The target was the sulfur carrier subunit of a bacterial molybdopterin synthase: MRVRLRFFAALRERMGARAERSVEPGTTVGALWRALVAERPELAATRVRFAVNETYVEPSHRLADGDEVAFFPPVSGGA

The starting binder was an antibody Fv with these heavy and light chains: VH: QVQLQESGPGLVAPSQSLSITCTVSGFLKTNSFVNWVRQPPGKGLEWLGMIYYKGTKFYNSALKSRLSISKDNSKSQVFLKMNSLHTDDTARYYCARDDHDDLSYWGQGTTVTVSS VL: DIVLTQSPASLSASVGETVTITCRASGNIDSYLAWYQQKQGKSPQLLVYYDKHLADGVPSRFSGSGSGTQYSLKINSLQPDDFGSYYCQHDYILIYTFGGGTKLEIK

Predicted complex (target, then binder):
Amino acid sequence: MRVRLRFFAALRERMGARAERSVEPGTTVGALWRALVAERPELAATRVRFAVNETYVEPSHRLADGDEVAFFPPVSGGA
Amino acid sequence: QVQLQESGPGLVAPSQSLSITCTVSGFLKTNSFVNWVRQPPGKGLEWLGMIYYKGTKFYNSALKSRLSISKDNSKSQVFLKMNSLHTDDTARYYCARDDHDDLSYWGQGTTVTVSS
Amino acid sequence: DIVLTQSPASLSASVGETVTITCRASGNIDSYLAWYQQKQGKSPQLLVYYDKHLADGVPSRFSGSGSGTQYSLKINSLQPDDFGSYYCQHDYILIYTFGGGTKLEIK
């Protein structure tokens, strides 16, 4: 299945604003992020929040075909 | 249906190297990791490392100097190599694959004994 | 690296009792915690992922909870099939670490 990716703030500079990706059925948004970090290990230090179709979700949220997945760095990043 | 099977040498002498093959039925899942975990007799689980389907590798920091993980996508195989074996490396060695960022699929494991 | 400390190391309980096993992380793991059951002579099996979500086919008498550095697995109304070893595991920042394990024995 295919999903659309959106990257915000500092992630946008590193990843570009948008991308598309094929994922296996049942993939969670957390698993997708880990796969992206495995391809770009410099992202490992970045905590992110997730939204699917403009609604914030937990990492356990299962993706559906055609979902738009947004990645946000922390708003008040503590460090 | 995902199945994993480990194949290893059984008995290995100290100071030698260990090589284990994990065969994954069907195919190596895209966007997934294959992990290596060991369990010494009567003891707990120890994560050794993992490999992403595109080849990025991650290792247990305490063992990293002795470990090498590699794969062959065309054969759906993942390989573990461990150098400079000690008798305390005697364990059951598992390969496992994630499904939800967690190790949902496990092989039966293969026992490796390190003894003179 | 984040270290997971499980307690207790072993536990004896009777069928029908409720038990709680704890897992403490040396640093914040943001609920990136899983629980595994391993029966004698078998491979580990996933019970709980993302701290509180049951894996497919796991009975609702199992439950996970926690946040930050403190996590628990609760087993209500123990059944004979629940005896074995339990391990917590985190995968925060692409490093997996297991706790030392908890052996749950029939009293």

The site centered on a target helix carrying Arg34, Ala35, Val37, Ala38 and Glu39, where small nonpolar side chains lay between charged ones. The heavy chain also reached target residues Arg21 to Glu24, while the light chain met loops bearing Arg47 and Glu58 to Ser60. Antibody residues are marked heavy or light and numbered sequentially along each chain. All structures and binding effects described here were computed, and none was measured.

## Light Y50R

Light Tyr50, in CDR-L2, rested against target Pro59 and Ser60. Its mutation to arginine was predicted to weaken binding, and the starting design remained the parent sequence, the one on which the next variant was built. The variant could not be placed reliably on the target, so its contacts were unknown. An aromatic ring may have suited the proline surface better than a flexible, charged chain.

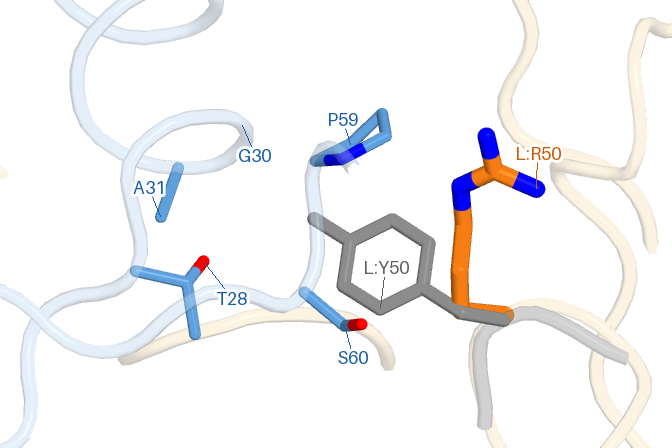
Light Y50R near target Thr28, Pro59 and Ser60, with the old side chain in gray, the new one in orange and target residues in blue. Here and below, any dashes link polar atoms that lie close in one sampled model; the discussion ignores those that don't recur across predictions.

## Light I93L

Light Ile93, in CDR-L3, only grazed target Ala44. Exchanging it for leucine left predicted binding about the same, and isoleucine stayed. Leucine brushed target Ala44, Thr46 and Arg47. Elsewhere, light Asp30 gained packing against target Arg47, and heavy His100 lost its hydrogen bond to target Arg62. With such light contact, the side chain's branching probably mattered little.

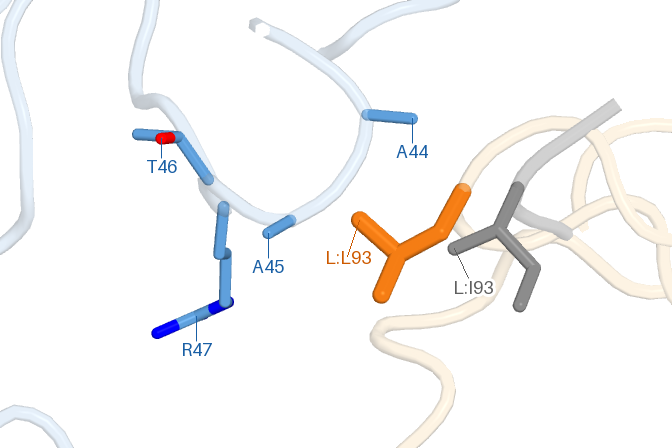
Light I93L beside target Ala44, Ala45, Thr46 and Arg47.

## Heavy Y52K

Heavy Tyr52, in CDR-H2, hydrogen-bonded to target Arg21 and Glu39 and lay against Ala35, Ala38 and Glu39. The lysine variant was predicted to bind much more weakly and was dropped. No dependable bound structure emerged. Lysine could in principle pair with the glutamate, but it presumably could not replace a ring that covered the alanines while presenting a hydroxyl to polar neighbors.

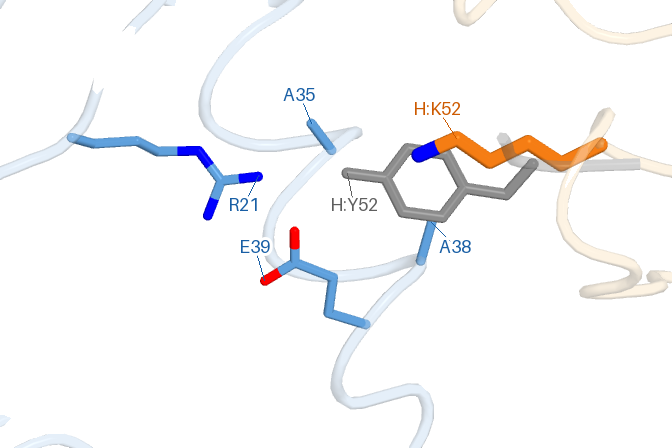
Heavy Y52K with target Arg21, Ala35, Ala38 and Glu39.

## Heavy N31S

Heavy Asn31, in CDR-H1, hydrogen-bonded to target Arg21 and the Ser22 backbone, and packed against Ala35. Serine made little difference to predicted binding and was not adopted. It only skimmed target Arg21 and Ala35, and heavy Tyr52 also lost its bond to that arginine. These hydrogen bonds apparently brought little net benefit, as often happens where water can substitute.

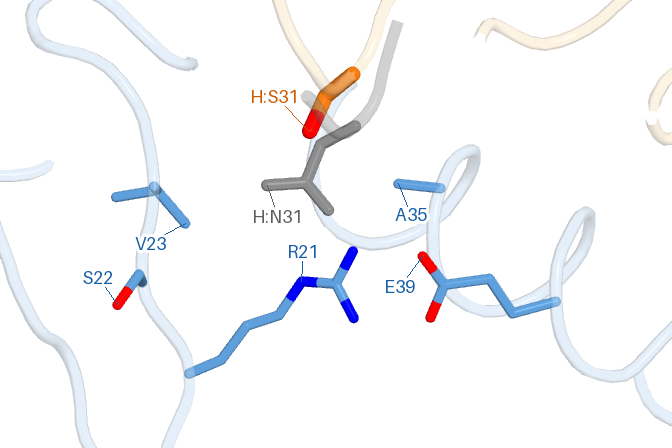
Heavy N31S near target Arg21, Ser22 and Ala35.

## Light D91M

Light Asp91, in CDR-L3, engaged target Arg34 through a salt bridge, packing and a hydrogen bond from its own backbone. Mutation to methionine was predicted to strengthen binding, and this variant became the parent sequence.

Methionine made no lasting contact with the target. Light Ile93 gained packing against target Val37, while heavy Asn31 lost its packing on target Ala35. The hydrogen bonds from heavy His100 to target Arg62 and from light Tyr92 to target Arg47 also disappeared. These contacts did not readily explain the gain. Possibly, removing water from the aspartate had cost more than its salt bridge repaid.

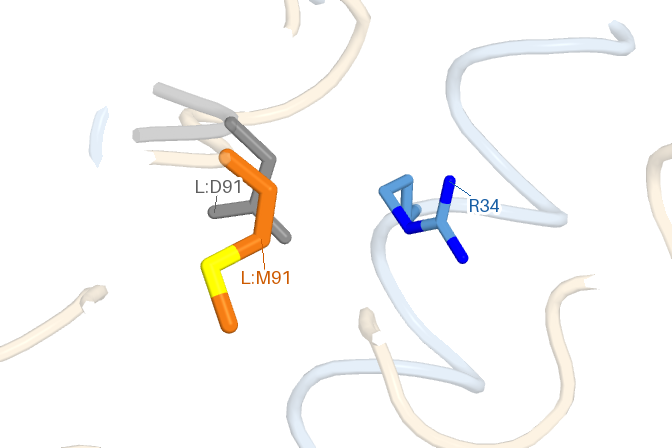
Light D91M and target Arg34.

## Heavy Y52R

Arginine was next placed at heavy Tyr52, whose ring covered target Ala35 and Ala38 between Arg21 and Glu39. The mutation was predicted to weaken binding greatly, so tyrosine was retained. The bound arrangement was too uncertain to interpret. As with lysine, a long cation was probably a poor substitute for the ring, and target Arg21 may have repelled it.

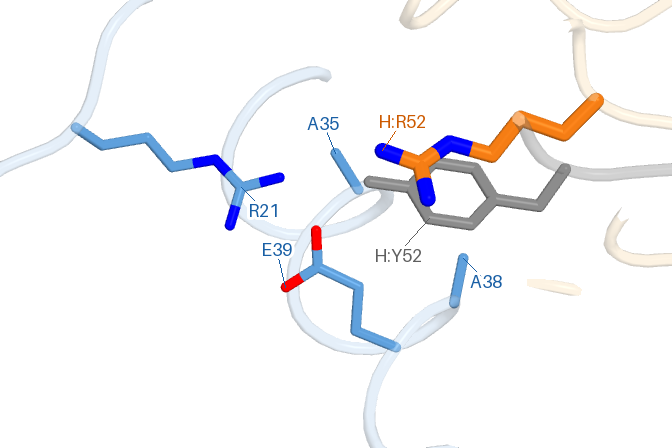
Heavy Y52R among target Arg21, Ala35, Ala38 and Glu39.

## Light Y92G

Light Tyr92, in CDR-L3, by now made only glancing contact with target Arg47. The glycine variant was predicted to bind more tightly and became the parent sequence, retaining light D91M.

Glycine itself scarcely reached target Arg34, but neighboring light Ile93 now packed against that arginine, and heavy Asn31 regained target Ala35. Against this, heavy Thr56 lost its hydrogen bond to the target Ala38 backbone, and heavy Lys54 came near the like charge of target Arg21. Removing a bulky, little-used ring may have let the loop settle against the helix.

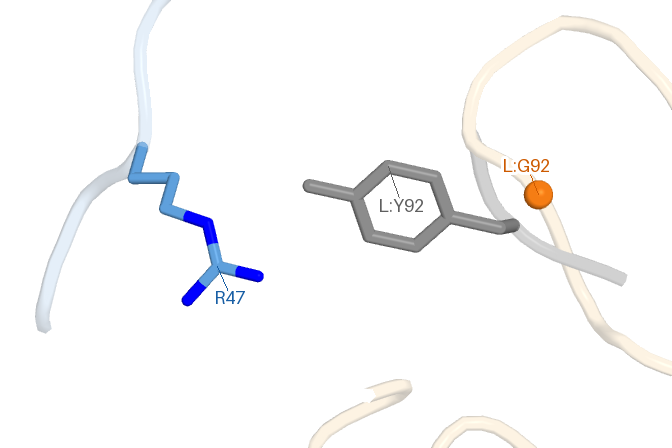
Light Y92G and target Arg47.

## Heavy T56N

Heavy Thr56, in CDR-H2, was left just brushing target Ala38. Asparagine here was predicted to strengthen binding, and it joined the two light-chain mutations in the parent sequence.

The new residue restored a hydrogen bond to the target Ala38 backbone, plausibly because its amide reached farther than the threonine hydroxyl. CDR-H3 contacts also shifted. Heavy His100 gained packing on target Thr27 but lost a bond to the Gly26 backbone, and heavy Asp101 lost its bond to the target Ala31 backbone.

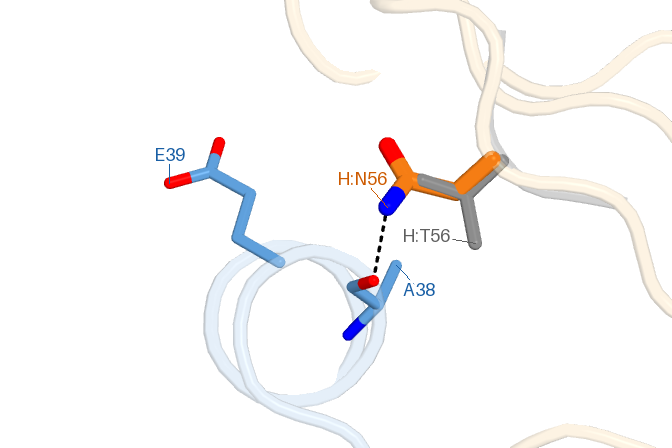
Heavy T56N beside target Ala38 and Glu39.

## Heavy H100N

Heavy His100, in CDR-H3, lay against target Gly26 and Thr27. The asparagine variant was predicted to bind about as tightly, and histidine stayed. Asparagine hydrogen-bonded to the target backbone at Gly26 and Thr28 and packed against Thr27, Thr28 and Ala31. Heavy Asp101 also gained a bond to the target Ala31 backbone and a salt bridge with Arg34. The richer polar network may merely have repaid the cost of displacing water.

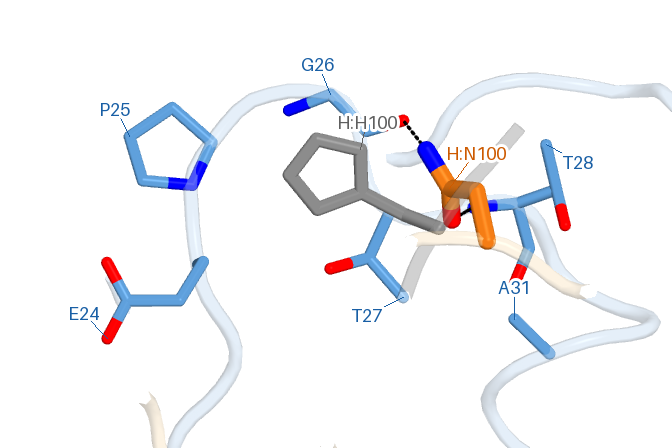
Heavy H100N near target Gly26, Thr27, Thr28 and Ala31.

## Heavy F33Y

Heavy Phe33, in CDR-H1, pressed against target Arg34 and Ala38. Adding a hydroxyl to make tyrosine was predicted to weaken binding, and the variant was set aside. Tyrosine kept the packing and hydrogen-bonded to the target Arg34 backbone, while heavy Asp101 gained contacts with target Ala31 and Arg34, including a salt bridge. The contacts alone did not account for the loss, though the space may have been ill suited to anything larger than phenylalanine.

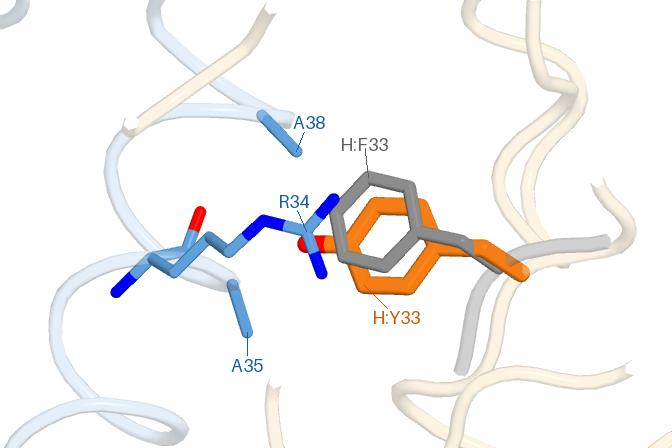
Heavy F33Y with target Arg34, Ala35 and Ala38.

## Heavy K57T

Heavy Lys57, in CDR-H2, had no persistent contact with the target. Predicted binding was essentially unchanged with threonine, and the parent sequence stood. Threonine did not engage the target either, which likely explained why removing the charge mattered so little.

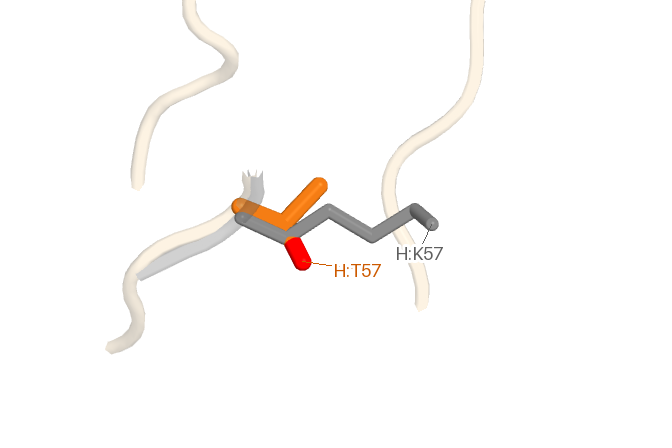
Heavy K57T, with no target residue near enough to be drawn.

## Light L94T

Light Leu94, in CDR-L3, sat on a nonpolar patch formed by target Val37, Ala38 and Pro41. The threonine variant was predicted to bind far more weakly and was discarded.

Threonine only grazed target Val37 and Ala44. Packing was also lost between heavy Met50 and target Arg34, heavy His100 and target Thr27, and light Ile93 and target Ala44, although heavy Asn56 gained some on target Ala38. The shorter, more polar side chain probably failed to cover the patch and loosened the surrounding fit.

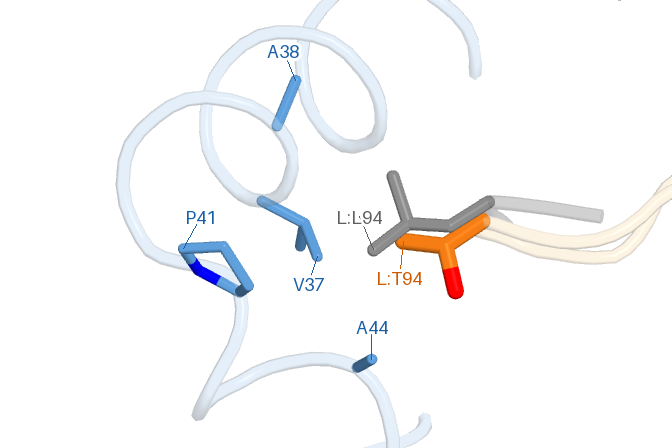
Light L94T near target Val37, Ala38, Pro41 and Ala44.

## Heavy Y52H

This mutation put histidine in place of heavy Tyr52, which bonded to target Arg21 and Glu39 and packed along the helix. It was predicted to weaken binding sharply and was not kept.

Histidine retained only the packing against target Ala38, and heavy Asn31 lost its bond to the target Ser22 backbone. New contacts from heavy Asn56, His100 and Asp101 did not compensate. Together with the lysine and arginine variants, this suggested that the position depended on tyrosine's combination of ring, reach and hydroxyl.

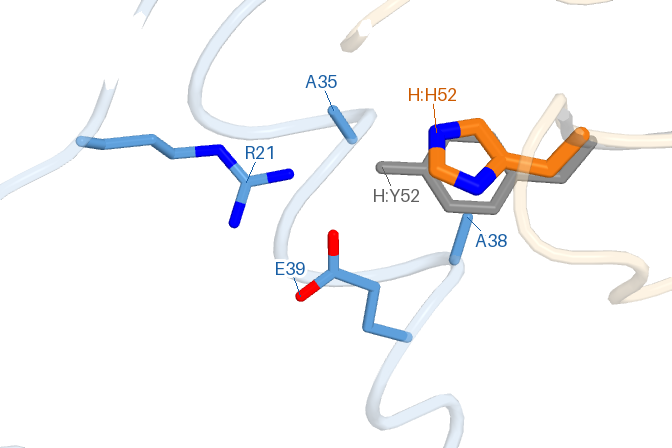
Heavy Y52H beside target Arg21, Ala35, Ala38 and Glu39.

## Light Y49S

Light Tyr49, a framework residue, hydrogen-bonded to target Arg62. Serine had no appreciable effect on predicted binding, so tyrosine remained. The small side chain made no stable target contact, while heavy Asp101 regained its bond to the target Ala31 backbone. The bond to the arginine seemed dispensable.

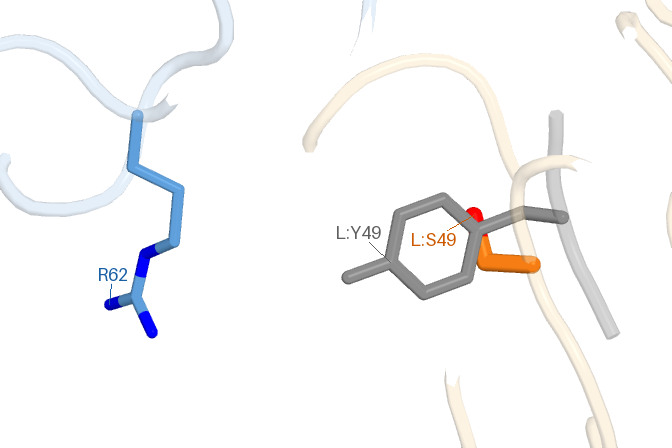
Light Y49S and target Arg62.

## Heavy F33W

Tryptophan replaced heavy Phe33, the ring lying against target Arg34 and Ala38. This variant was predicted to bind more weakly and was not carried forward. Tryptophan packed against the same residues, and heavy Asp101 gained a salt bridge with target Arg34, so no lost contact explained the result. As with tyrosine, extra bulk may have strained a close fit.

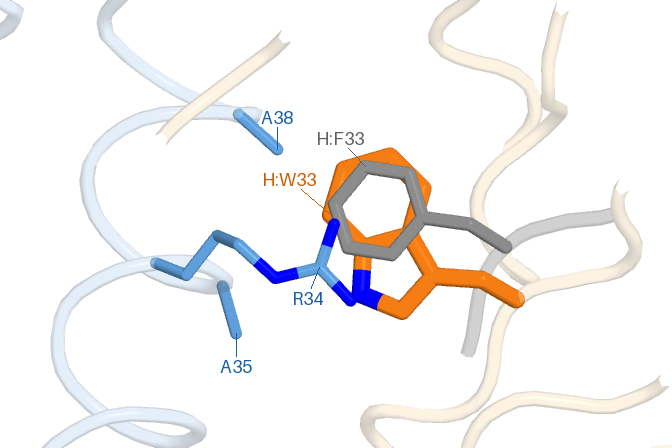
Heavy F33W near target Arg34, Ala35 and Ala38.

## Light Y49F

Phenylalanine removed just the hydroxyl from light Tyr49, the hydrogen-bond partner of target Arg62. Binding was predicted to stay about level, and the parent sequence was kept. The ring made only faint contact with the arginine. In agreement with the serine variant, this implied that the hydrogen bond contributed little.

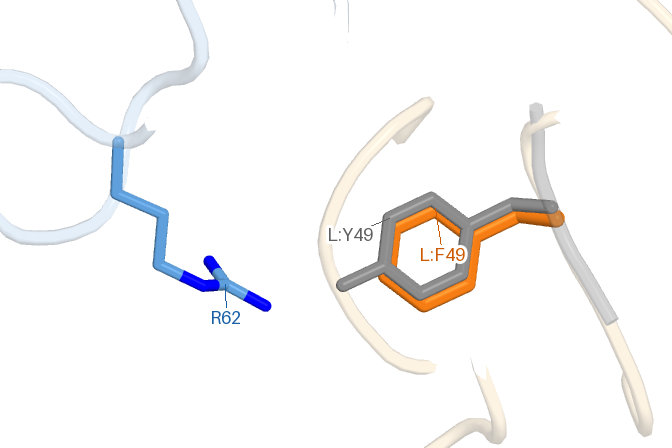
Light Y49F beside target Arg62.

## Heavy N56V

Heavy Asn56 hydrogen-bonded to the backbone of target Ala38. Mutation to valine was predicted to weaken binding, and asparagine stayed. Valine, whose side chain cannot form hydrogen bonds, only brushed the alanine. Taken with the earlier threonine, this pointed to a need for a polar group long enough to reach the backbone.

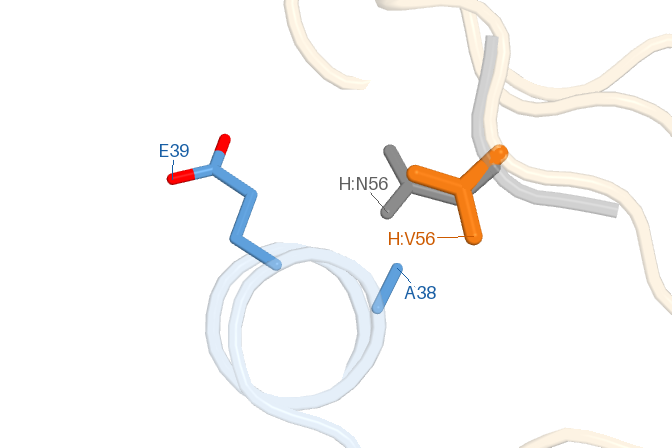
Heavy N56V with target Ala38 and Glu39.

## Heavy F58T

Heavy Phe58, in CDR-H2, covered target Ala38 and Pro41. With threonine there, the Fv was predicted to bind more weakly, and phenylalanine was retained. Threonine had no sustained contact with the target. Heavy Phe33 gained packing on target Ala35, as did heavy Asn56 on target Ala38, but this apparently could not replace the ring's nonpolar surface.

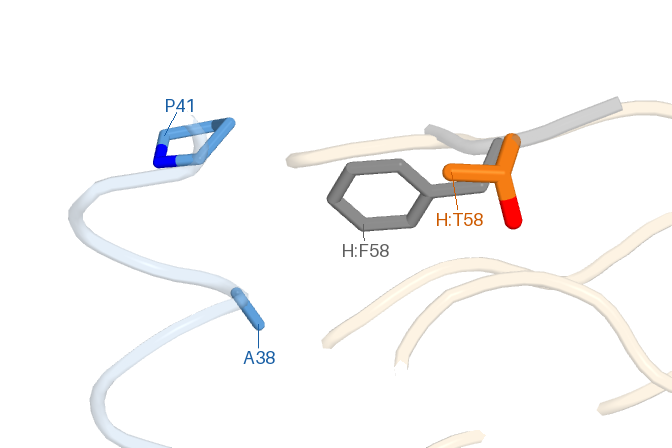
Heavy F58T beside target Ala38 and Pro41.

## The resulting design

The best design carried light D91M, light Y92G and heavy T56N: VH: QVQLQESGPGLVAPSQSLSITCTVSGFLKTNSFVNWVRQPPGKGLEWLGMIYYKGNKFYNSALKSRLSISKDNSKSQVFLKMNSLHTDDTARYYCARDDHDDLSYWGQGTTVTVSS VL: DIVLTQSPASLSASVGETVTITCRASGNIDSYLAWYQQKQGKSPQLLVYYDKHLADGVPSRFSGSGSGTQYSLKINSLQPDDFGSYYCQHMGILIYTFGGGTKLEIK

It was predicted to bind far more tightly than the starting Fv, with moderate confidence in the modelled interface.

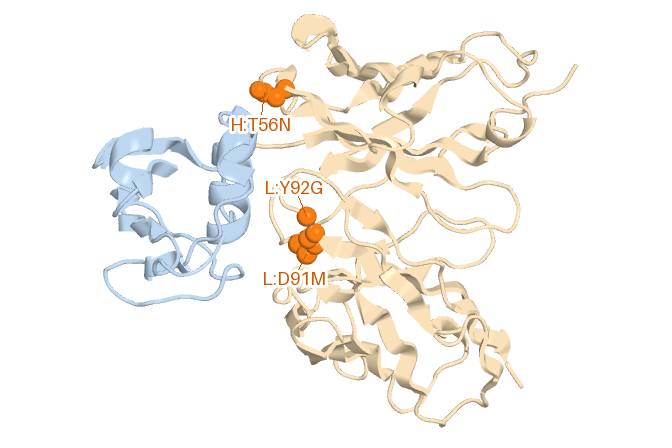
The whole final complex, with the target in pale blue, the binder in pale orange and side chains that differ from the start as orange spheres.

## What the predictions favored

The predictions favored close nonpolar coverage of the target helix around Val37, Ala38 and Pro41, supplied by leucine at light 94 and phenylalanine at heavy 33 and 58. They strongly preferred tyrosine at heavy 52, where it combined packing with hydrogen bonds to target Arg21 and Glu39. Heavy 56 did best with an amide that reached the target Ala38 backbone, and light 50 did better with tyrosine than with arginine against target Pro59.

In CDR-L3, methionine was favored over aspartate at light 91, and then glycine over tyrosine at light 92, perhaps because both helped neighboring light Ile93 meet the helix. Heavy 31, 57 and 100 and light 49 tolerated the substitutions tried, as did light 93 in the starting design.

The changes to avoid, by these predictions, were lysine, arginine or histidine at heavy 52, a larger aromatic at heavy 33, valine at heavy 56, and a short polar residue such as threonine at light 94 or heavy 58. Extra hydrogen bonds and salt bridges did not reliably improve predicted binding, so the safer course was to preserve well-fitted packing on the helix.